Designing a minibinder against a Streptomycetaceae thiol-disulfide oxidoreductase

The target is a thiol-disulfide oxidoreductase from Streptomycetaceae, possibly a single domain of it.

Target sequence: MSEPVIVFDGTCGFCRTTVMHLARSRRLRLSGRLRAYQAVDLAIYGLTEQDARERMWLMHDGHLQGGAQAFAAWFATGSPVARRIGRALTLPGVRQVAEATYRLIARNRHRIPGPWEHTCAI

Starting binder: SEKEVLLRILRIFAGKVAAAAKERVRRAERRDPGSERTRKLRETVERLTREFAELMEDIEEEED

In silico complex, binder last:
Amino acid sequence: MSEPVIVFDGTCGFCRTTVMHLARSRRLRLSGRLRAYQAVDLAIYGLTEQDARERMWLMHDGHLQGGAQAFAAWFATGSPVARRIGRALTLPGVRQVAEATYRLIARNRHRIPGPWEHTCAI
Amino acid sequence: SEKEVLLRILRIFAGKVAAAAKERVRRAERRDPGSERTRKLRETVERLTREFAELMEDIEEEED
Repeated sequence: MSEPVIVFDGTCGFCRTTVMHLARSRRLRLSGRLRAYQAVDLAIYGLTEQDARERMWLMHDGHLQGGAQAFAAWFATGSPVARRIGRALTLPGVRQVAEATYRLIARNRHRIPGPWEHTCAI
Repeated sequence: SEKEVLLRILRIFAGKVAAAAKERVRRAERRDPGSERTRKLRETVERLTREFAELMEDIEEEED
């Protein structure tokens, strides 16, 4: 497998907005296919539905990365700016804070204030 | 808007990550003050903070 695959929660408006803005960024120039976990056979990636519901995943060359480290790996595919940001997320101390912050955001993503108007993924 | 929420959350994330990165610089300054390695680490962290802010500005300025 030569192209990374990013598996995200397609029914989560925040999650969709995040991956869409990052994927289209001219500054980051990231590579990879975006796949909503609801639209793929998760067994192909070795993931359960609960795994995909709990965090974003990146599959590349047989390696599966989740959460903040999935973003770090995704950024590693991009421009020099993206690669520097991705490497920073792997530094000791920074990695732990990034992962903890990611988990807090991910756990509470459905509780963000105000009703969200978004179209269900088909 | 979803973009507005994204930008607020990205600012929180960036703040926490930047604080952790700055702590690494402070530890290096205590351990090996005045070294070229410590100076380069400080400059790298400052550059990354600026680059992430520029990314957030790009997202804010995008047409949706």

None of these binders has been made or tested, and every structure and outcome is a computed prediction.

Q: With the starting binder as the reference, what does Glu2→Arg/Phe13→Glu do? Glu2 hydrogen-bonds to target Thr17 and touches Trp116, while Phe13 rests against target Leu89, Ala98 and Thr101.

A: The variant scores far below the reference and cannot be placed reliably on the target. A charge in the largely nonpolar site of Phe13 is a likely cause, though Arg2 may contribute.

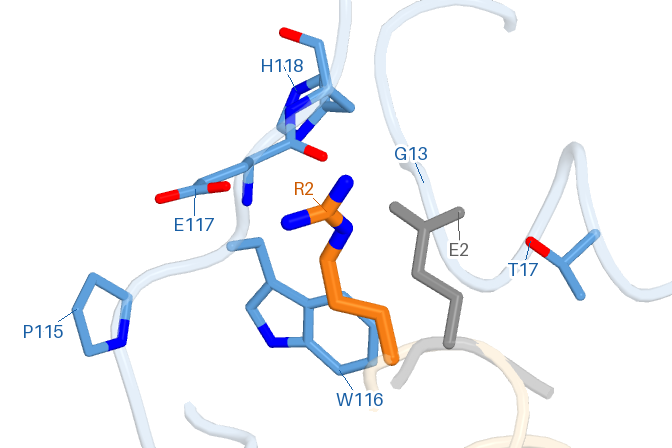
Glu2→Arg overlaid on the earlier pose near target Thr17 and Trp116, with the old side chain gray, the new one orange and target residues blue. Dashes in these pictures mark polar contacts in a single prediction; some don't hold up in repeat predictions, and the text doesn't count them.

Q: Binder Arg24 lies along target Leu91 and Pro92, hydrogen-bonding to the Pro92 backbone, and binder Leu55 meets target Leu28. How does Arg24→Gln/Leu55→His fare?

A: It falls far below the reference, with no dependable binding arrangement. Glutamine may lack arginine's reach, and histidine may be too polar beside the target's leucine.

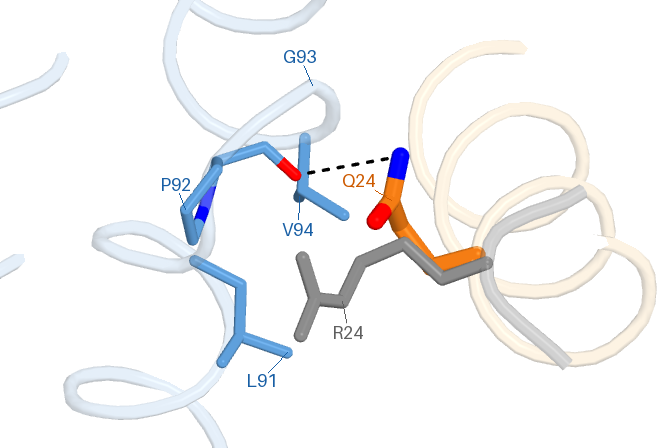
Arg24→Gln beside target Leu91, Pro92 and Val94.

Q: What about Ala20→Met/Glu51→Lys? Ala20 sits against target Val94 and Val97, and Glu51 touches target Val81 and forms a salt bridge with Arg84.

A: This step scores far below the reference, and its placement is uncertain. Methionine could crowd a space suited to a methyl group, while lysine would turn attraction to target Arg84 into repulsion.

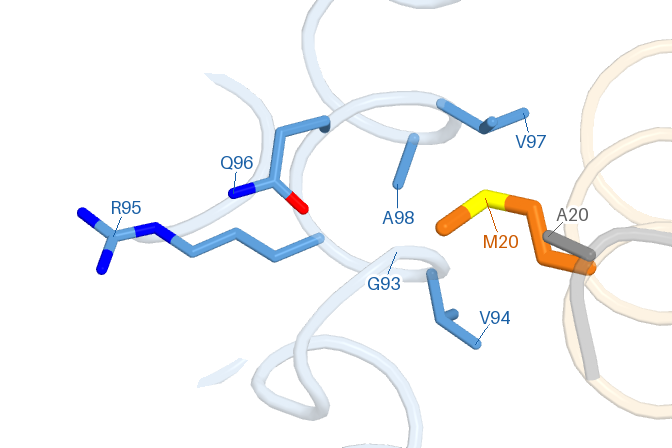
Ala20→Met overlaid on the earlier pose near target Val94 and Val97.

Q: How does Arg24→Asn/Leu55→Arg compare, changing the residues that meet target Pro92 and Leu28, respectively?

A: The result is far below the reference, again without a trustworthy pose. Both pairs tried here shorten binder residue 24 and make 55 polar, so the two effects cannot be separated.

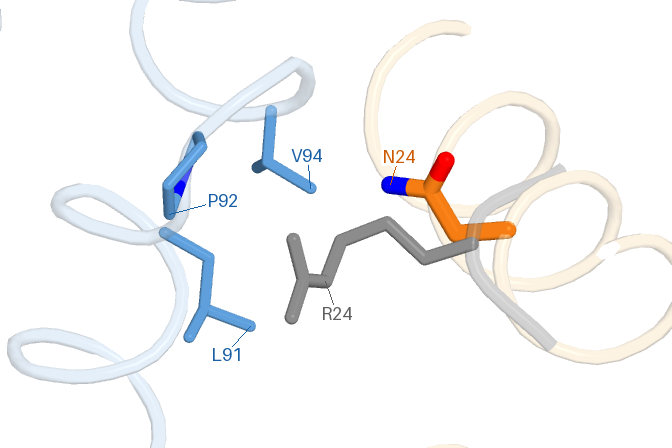
Arg24→Asn near target Leu91, Pro92 and Val94.

Q: Binder Glu51 and Glu54 form salt bridges with target Arg84 and Arg27, respectively. What follows from Glu51→Asp/Glu54→Ala?

A: The pair scores above the reference and is carried forward. Asp51 keeps its salt bridge and adds target Ile85, Ala54 rests against target Arg27, and binder Leu48 shifts from target Arg84 to Ala88. Shorter side chains may let the binder's second helix settle more snugly.

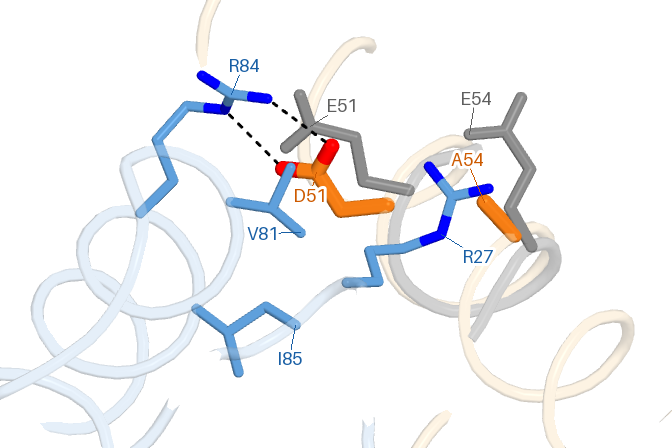
Glu51→Asp/Glu54→Ala with target Arg27, Val81, Arg84 and Ile85.

Q: Binder Ala18 has no lasting contact with the target, while binder Arg47 lies against the like-charged target Arg84. What is the effect of Ala18→Val/Arg47→Gln?

A: Scoring above the reference, this variant takes its place. Gln47 still touches target Arg84 without the repulsion, a plausible benefit, though Val18 could help from outside the interface. Binder Leu55 gains target Leu22, and binder Asp58 exchanges its salt bridge with target Arg27 for a hydrogen bond to Ser25.

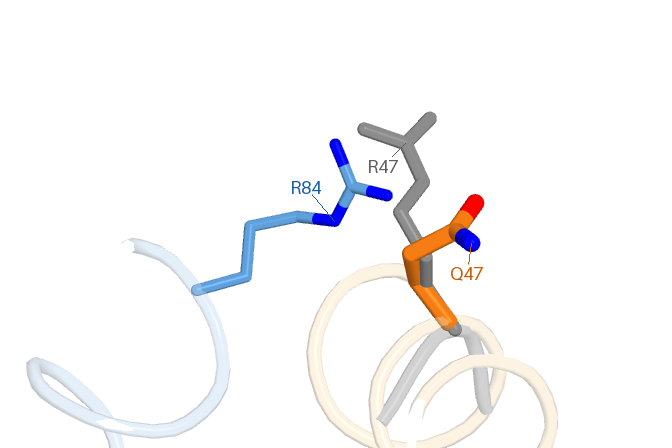
Arg47→Gln next to target Arg84.

Q: What happens with Ser1→Gln/Leu6→Lys? Ser1 only grazes target Pro115, whereas Leu6 nestles among target Phe14, Thr17, Thr18 and His21.

A: The design drops far below the reference. Gln1 makes no persistent contact, and Lys6 retains only target His21. This partly nonpolar site probably accommodates a charged tip poorly.

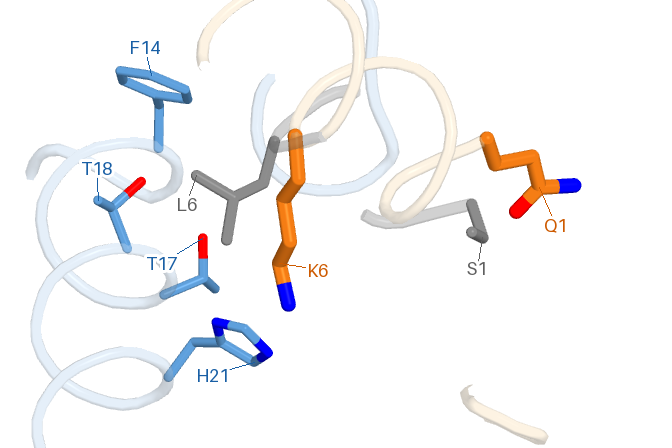
Ser1→Gln/Leu6→Lys, with target Phe14, Thr17, Thr18 and His21.

Q: Binder Lys3 leans on target His21, and binder Asp51 contacts target Val81, Arg84 and Ile85. Where does Lys3→Leu/Asp51→Trp land?

A: It lands far below the reference, with no reliable pose. Tryptophan cannot form the salt bridge to target Arg84 and may be too bulky, although Leu3 could share responsibility.

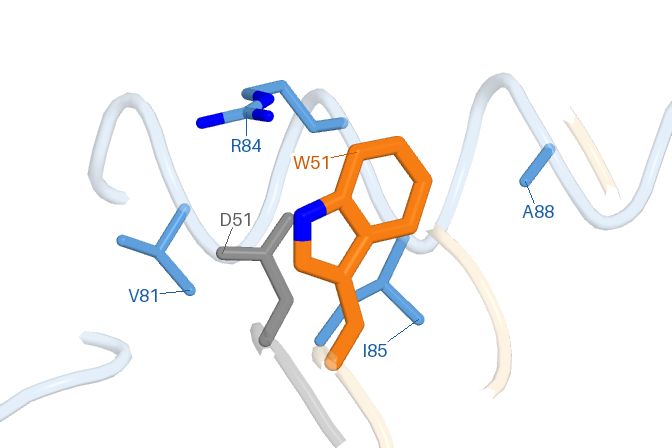
Asp51→Trp among target Val81, Arg84, Ile85 and Ala88.

Q: How does Asp58→Gly/Ile59→Asn turn out? Asp58 hydrogen-bonds to target Ser25 and the Arg26 backbone and touches Arg27, while Ile59 brushes target His21 and Leu22.

A: The variant scores far below the reference. Gly58 scarcely reaches target Arg27, Asn59 disengages, and binder Glu62 loses its hydrogen bond to target His21. Glycine and asparagine both form helices poorly, so this end of the second helix may loosen.

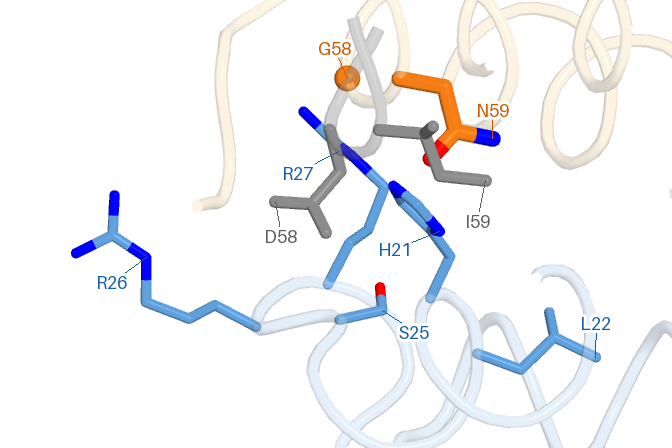
Asp58→Gly/Ile59→Asn near target His21, Leu22, Ser25, Arg26 and Arg27.

Q: What comes of Leu6→Phe/Asp58→Phe, given that Leu6 sits by target Phe14, Thr17, Thr18 and His21, and Asp58 bonds to the target's Ser25 loop?

A: It scores about level with the reference, which stays. Phe6 contacts target Thr18, His21 and Leu22, and Phe58 meets target Arg27, Leu28 and Val81. New nonpolar contacts may offset the lost hydrogen bonds.

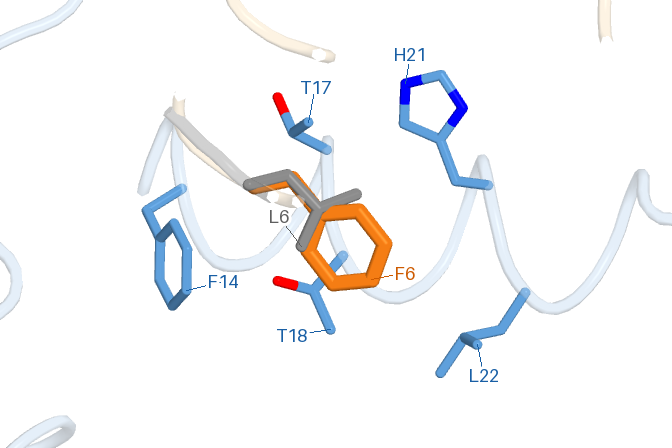
Leu6→Phe with target Phe14, Thr17, Thr18, His21 and Leu22.

Q: Binder Ile9 touches target Phe14 and Ile105, and binder Lys16 skims target Val97 and Thr101. What does Ile9→Leu/Lys16→Arg bring?

A: There is little change, and the reference stands. Leu9 keeps target Phe14 and trades Ile105 for Ile112, Arg16 rests on target Thr101, and binder Leu6 loses target Phe14 and Thr17. Both replacements preserve side-chain character, which may explain the tolerance.

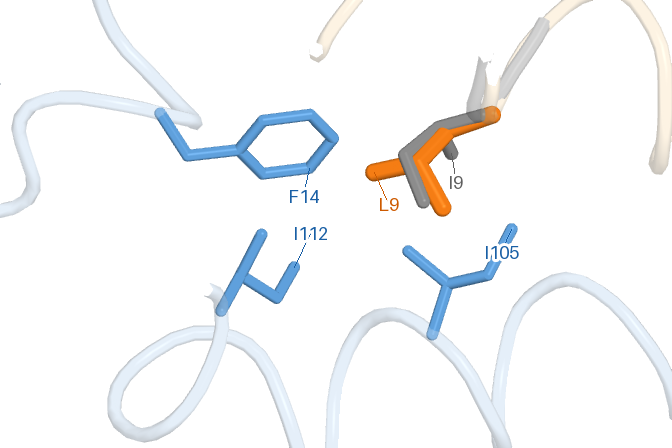
Ile9→Leu beside target Phe14, Ile105 and Ile112.

Q: And Ala54→Tyr/Glu63→Arg? Ala54 adjoins target Arg27, and Glu63 makes glancing contact with target Arg24.

A: The two designs score roughly alike, so neither replacement is kept. Tyr54 touches target Arg27 and Val81 and hydrogen-bonds to Arg27 through backbone, while Arg63 stays clear of the target. Binder Glu57 and Glu61 gain salt bridges to target Arg27, perhaps too exposed to water to add much.

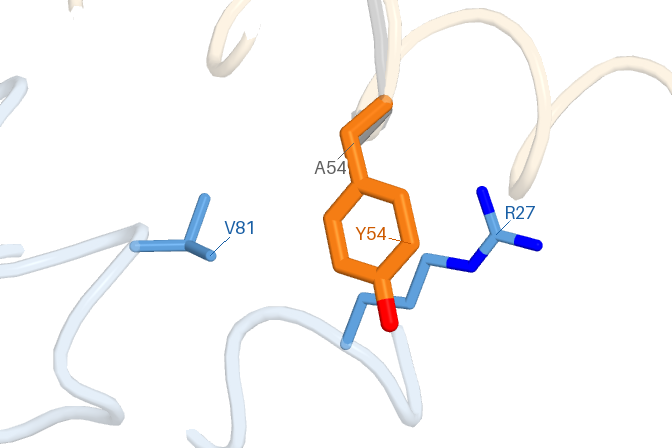
Ala54→Tyr near target Arg27 and Val81.

Q: Binder Ser1 lies at the fringe of target Pro115, and binder Asp58 engages target Ser25, Arg26 and Arg27. How does Ser1→Pro/Asp58→Ile do?

A: It about matches the reference, which is retained. Pro1 remains peripheral, and Ile58 lies against target Arg27 and Leu28. As with phenylalanine, nonpolar contact seems able to substitute for the aspartate's hydrogen bonds.

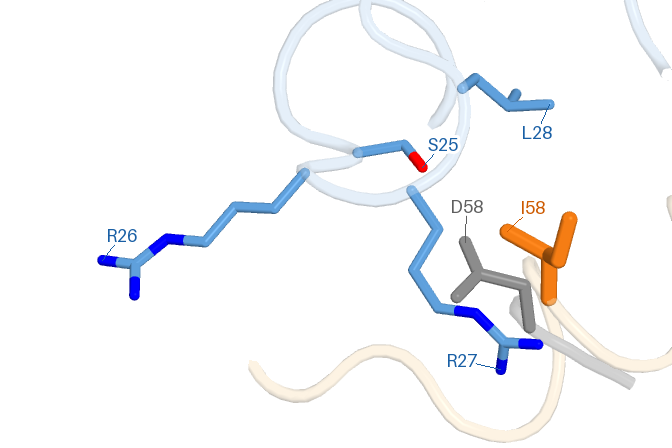
Asp58→Ile with target Ser25, Arg26, Arg27 and Leu28.

Q: What results from Gln47→Glu/Glu63→Trp, where Gln47 rests on target Arg84 and Glu63 just reaches target Arg24?

A: This step scores below the reference. Glu47 gains a salt bridge to target Arg84 and Trp63 reaches target Thr17 and His21, but binder Lys3 loses His21 and binder Asp51 sits less closely against Arg84. The newcomers may compete with existing partners, though the contacts do not settle the cause.

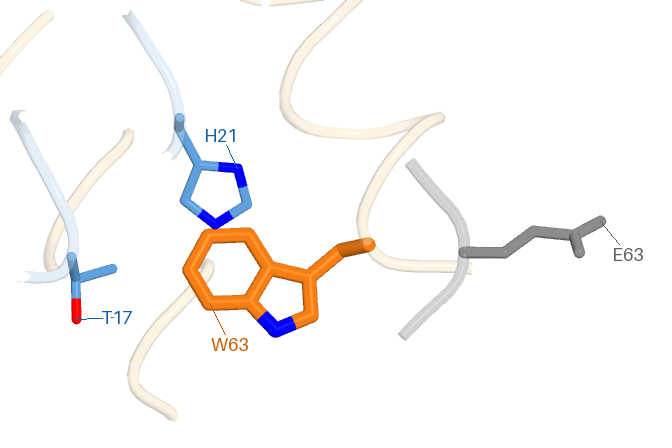
Glu63→Trp near target Thr17 and His21, with the old binder overlaid on the new pose.

Q: Binder Phe13 spans target Leu89, Ala98, Thr101 and Ile105, and binder Ala54 touches target Arg27. What does Phe13→Lys/Ala54→Gly change?

A: The variant ends up far below the reference. Lys13 keeps only target Thr101 and Ile105, binder Val17 loses target Leu89, and Gly54 is left with a backbone hydrogen bond to target Arg27. Both charges tried at position 13 accompany large drops, suggesting a hydrophobic site, though glycine may also weaken the second helix.

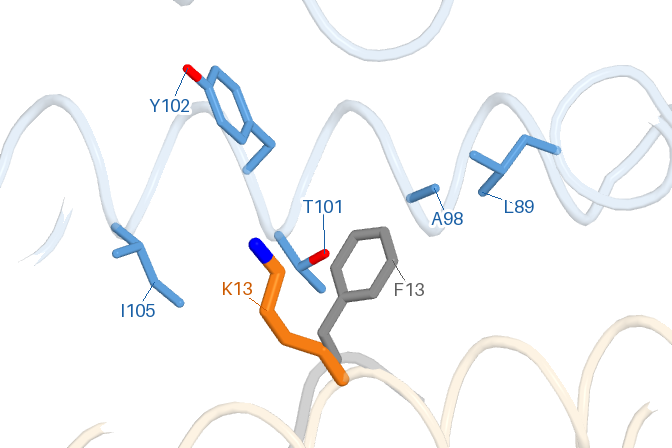
Phe13→Lys among target Leu89, Ala98, Thr101 and Ile105.

Q: How does Glu2→Pro/Glu62→Ala compare? Glu2 hydrogen-bonds to target Thr17 and touches Pro115 and Trp116, while Glu62 bonds to target His21 and Arg24.

A: It scores above the reference and becomes the new one. Pro2 fits against target Thr17, Pro115, Trp116 and Thr119, Ala62 only brushes target His21, and binder Leu55 gains target Phe75. Proline suits the start of a helix, and its ring may complement the tryptophan, but either replacement could drive the gain.

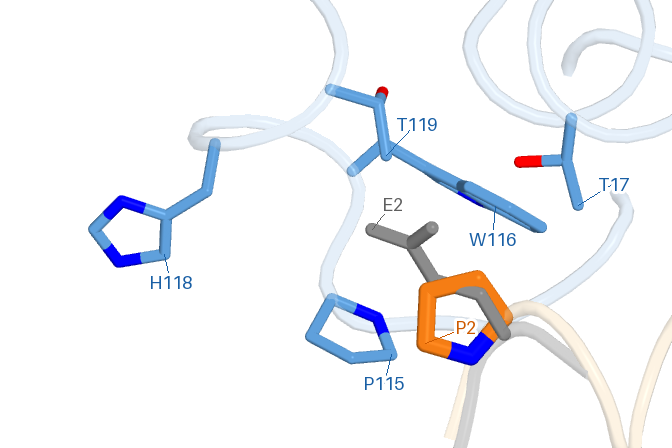
Glu2→Pro with target Thr17, Pro115, Trp116 and Thr119.

Q: Binder Leu6 contacts target Phe14, Thr17, Thr18 and His21, and binder Leu48 covers target Ile85 and Ala88. What is the outcome of Leu6→Asn/Leu48→Val?

A: The pair comes in below the reference. Asn6 hydrogen-bonds to target Thr18 but loses His21, and Val48 trades target Ile85 for Arg84. One hydrogen bond probably cannot repay the reduced nonpolar surface.

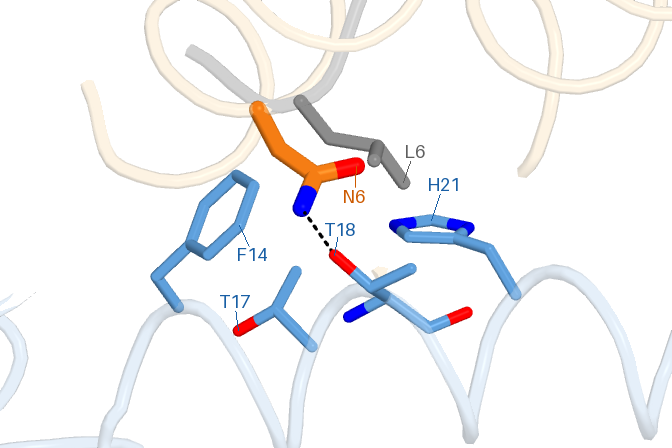
Leu6→Asn beside target Phe14, Thr17, Thr18 and His21.

Q: What about Glu57→Pro/Asp64→Asn? Glu57, within the second helix, grazes target Arg27, and Asp64 hydrogen-bonds to target His21.

A: The variant scores far below the reference. Pro57 has no stable target contact, and Asn64 loses the hydrogen bond and only skims target Arg24. Proline cannot donate the backbone hydrogen bond needed inside a helix, so distortion is a likely contributor.

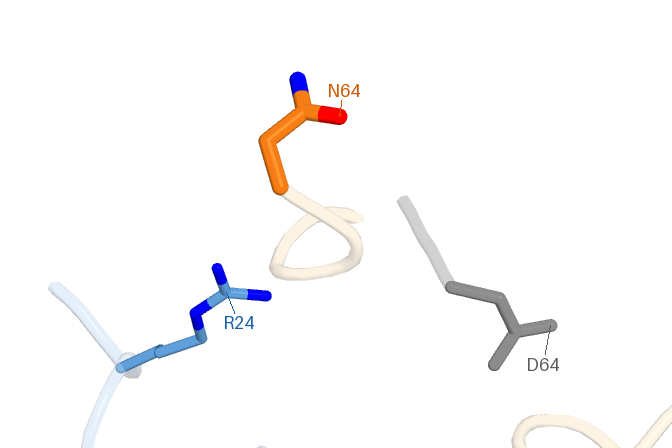
Asp64→Asn near target Arg24, with the old binder overlaid on the new pose.

Q: Which design is best overall?

A: The best carries Glu2→Pro/Ala18→Val/Arg47→Gln/Glu51→Asp/Glu54→Ala/Glu62→Ala. It scores far above the starting binder, and its interface is predicted with confidence.

Final binder: SPKEVLLRILRIFAGKVVAAAKERVRRAERRDPGSERTRKLRETVEQLTRDFAALMEDIEEAED

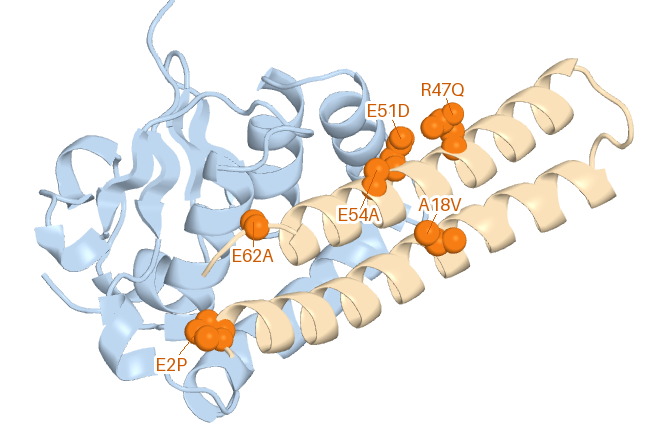
The final complex, with the target pale blue, the binder pale orange and side chains that differ from the start as orange spheres.

Q: What does this target want from a binder?

A: Because replacements came in pairs, individual preferences are inferred. The predictions favor a nonpolar face on the binder's first helix: proline at 2 against target Trp116, leucine or phenylalanine at 6 by target Thr18 and His21, isoleucine or leucine at 9 by target Phe14, and phenylalanine at 13 by target Leu89 and Ala98. They also support keeping Ala20 small against target Val94 and Val97, and Arg24 long enough to reach the target's Pro92 backbone.

On the second helix, they favor leucines at 48 and 55, against target Ile85 and Leu28 respectively, with neutral Gln47 and short, acidic Asp51 facing target Arg84. Near target Arg27, position 54 accepts alanine or tyrosine, and 58 accepts aspartate, phenylalanine or isoleucine.

The predictions discourage charged or polar residues at binder positions 6, 13 and 55, positive charge or bulk at 51, and glycine or proline within the second helix. Extra salt bridges do not in themselves bring better predicted binding.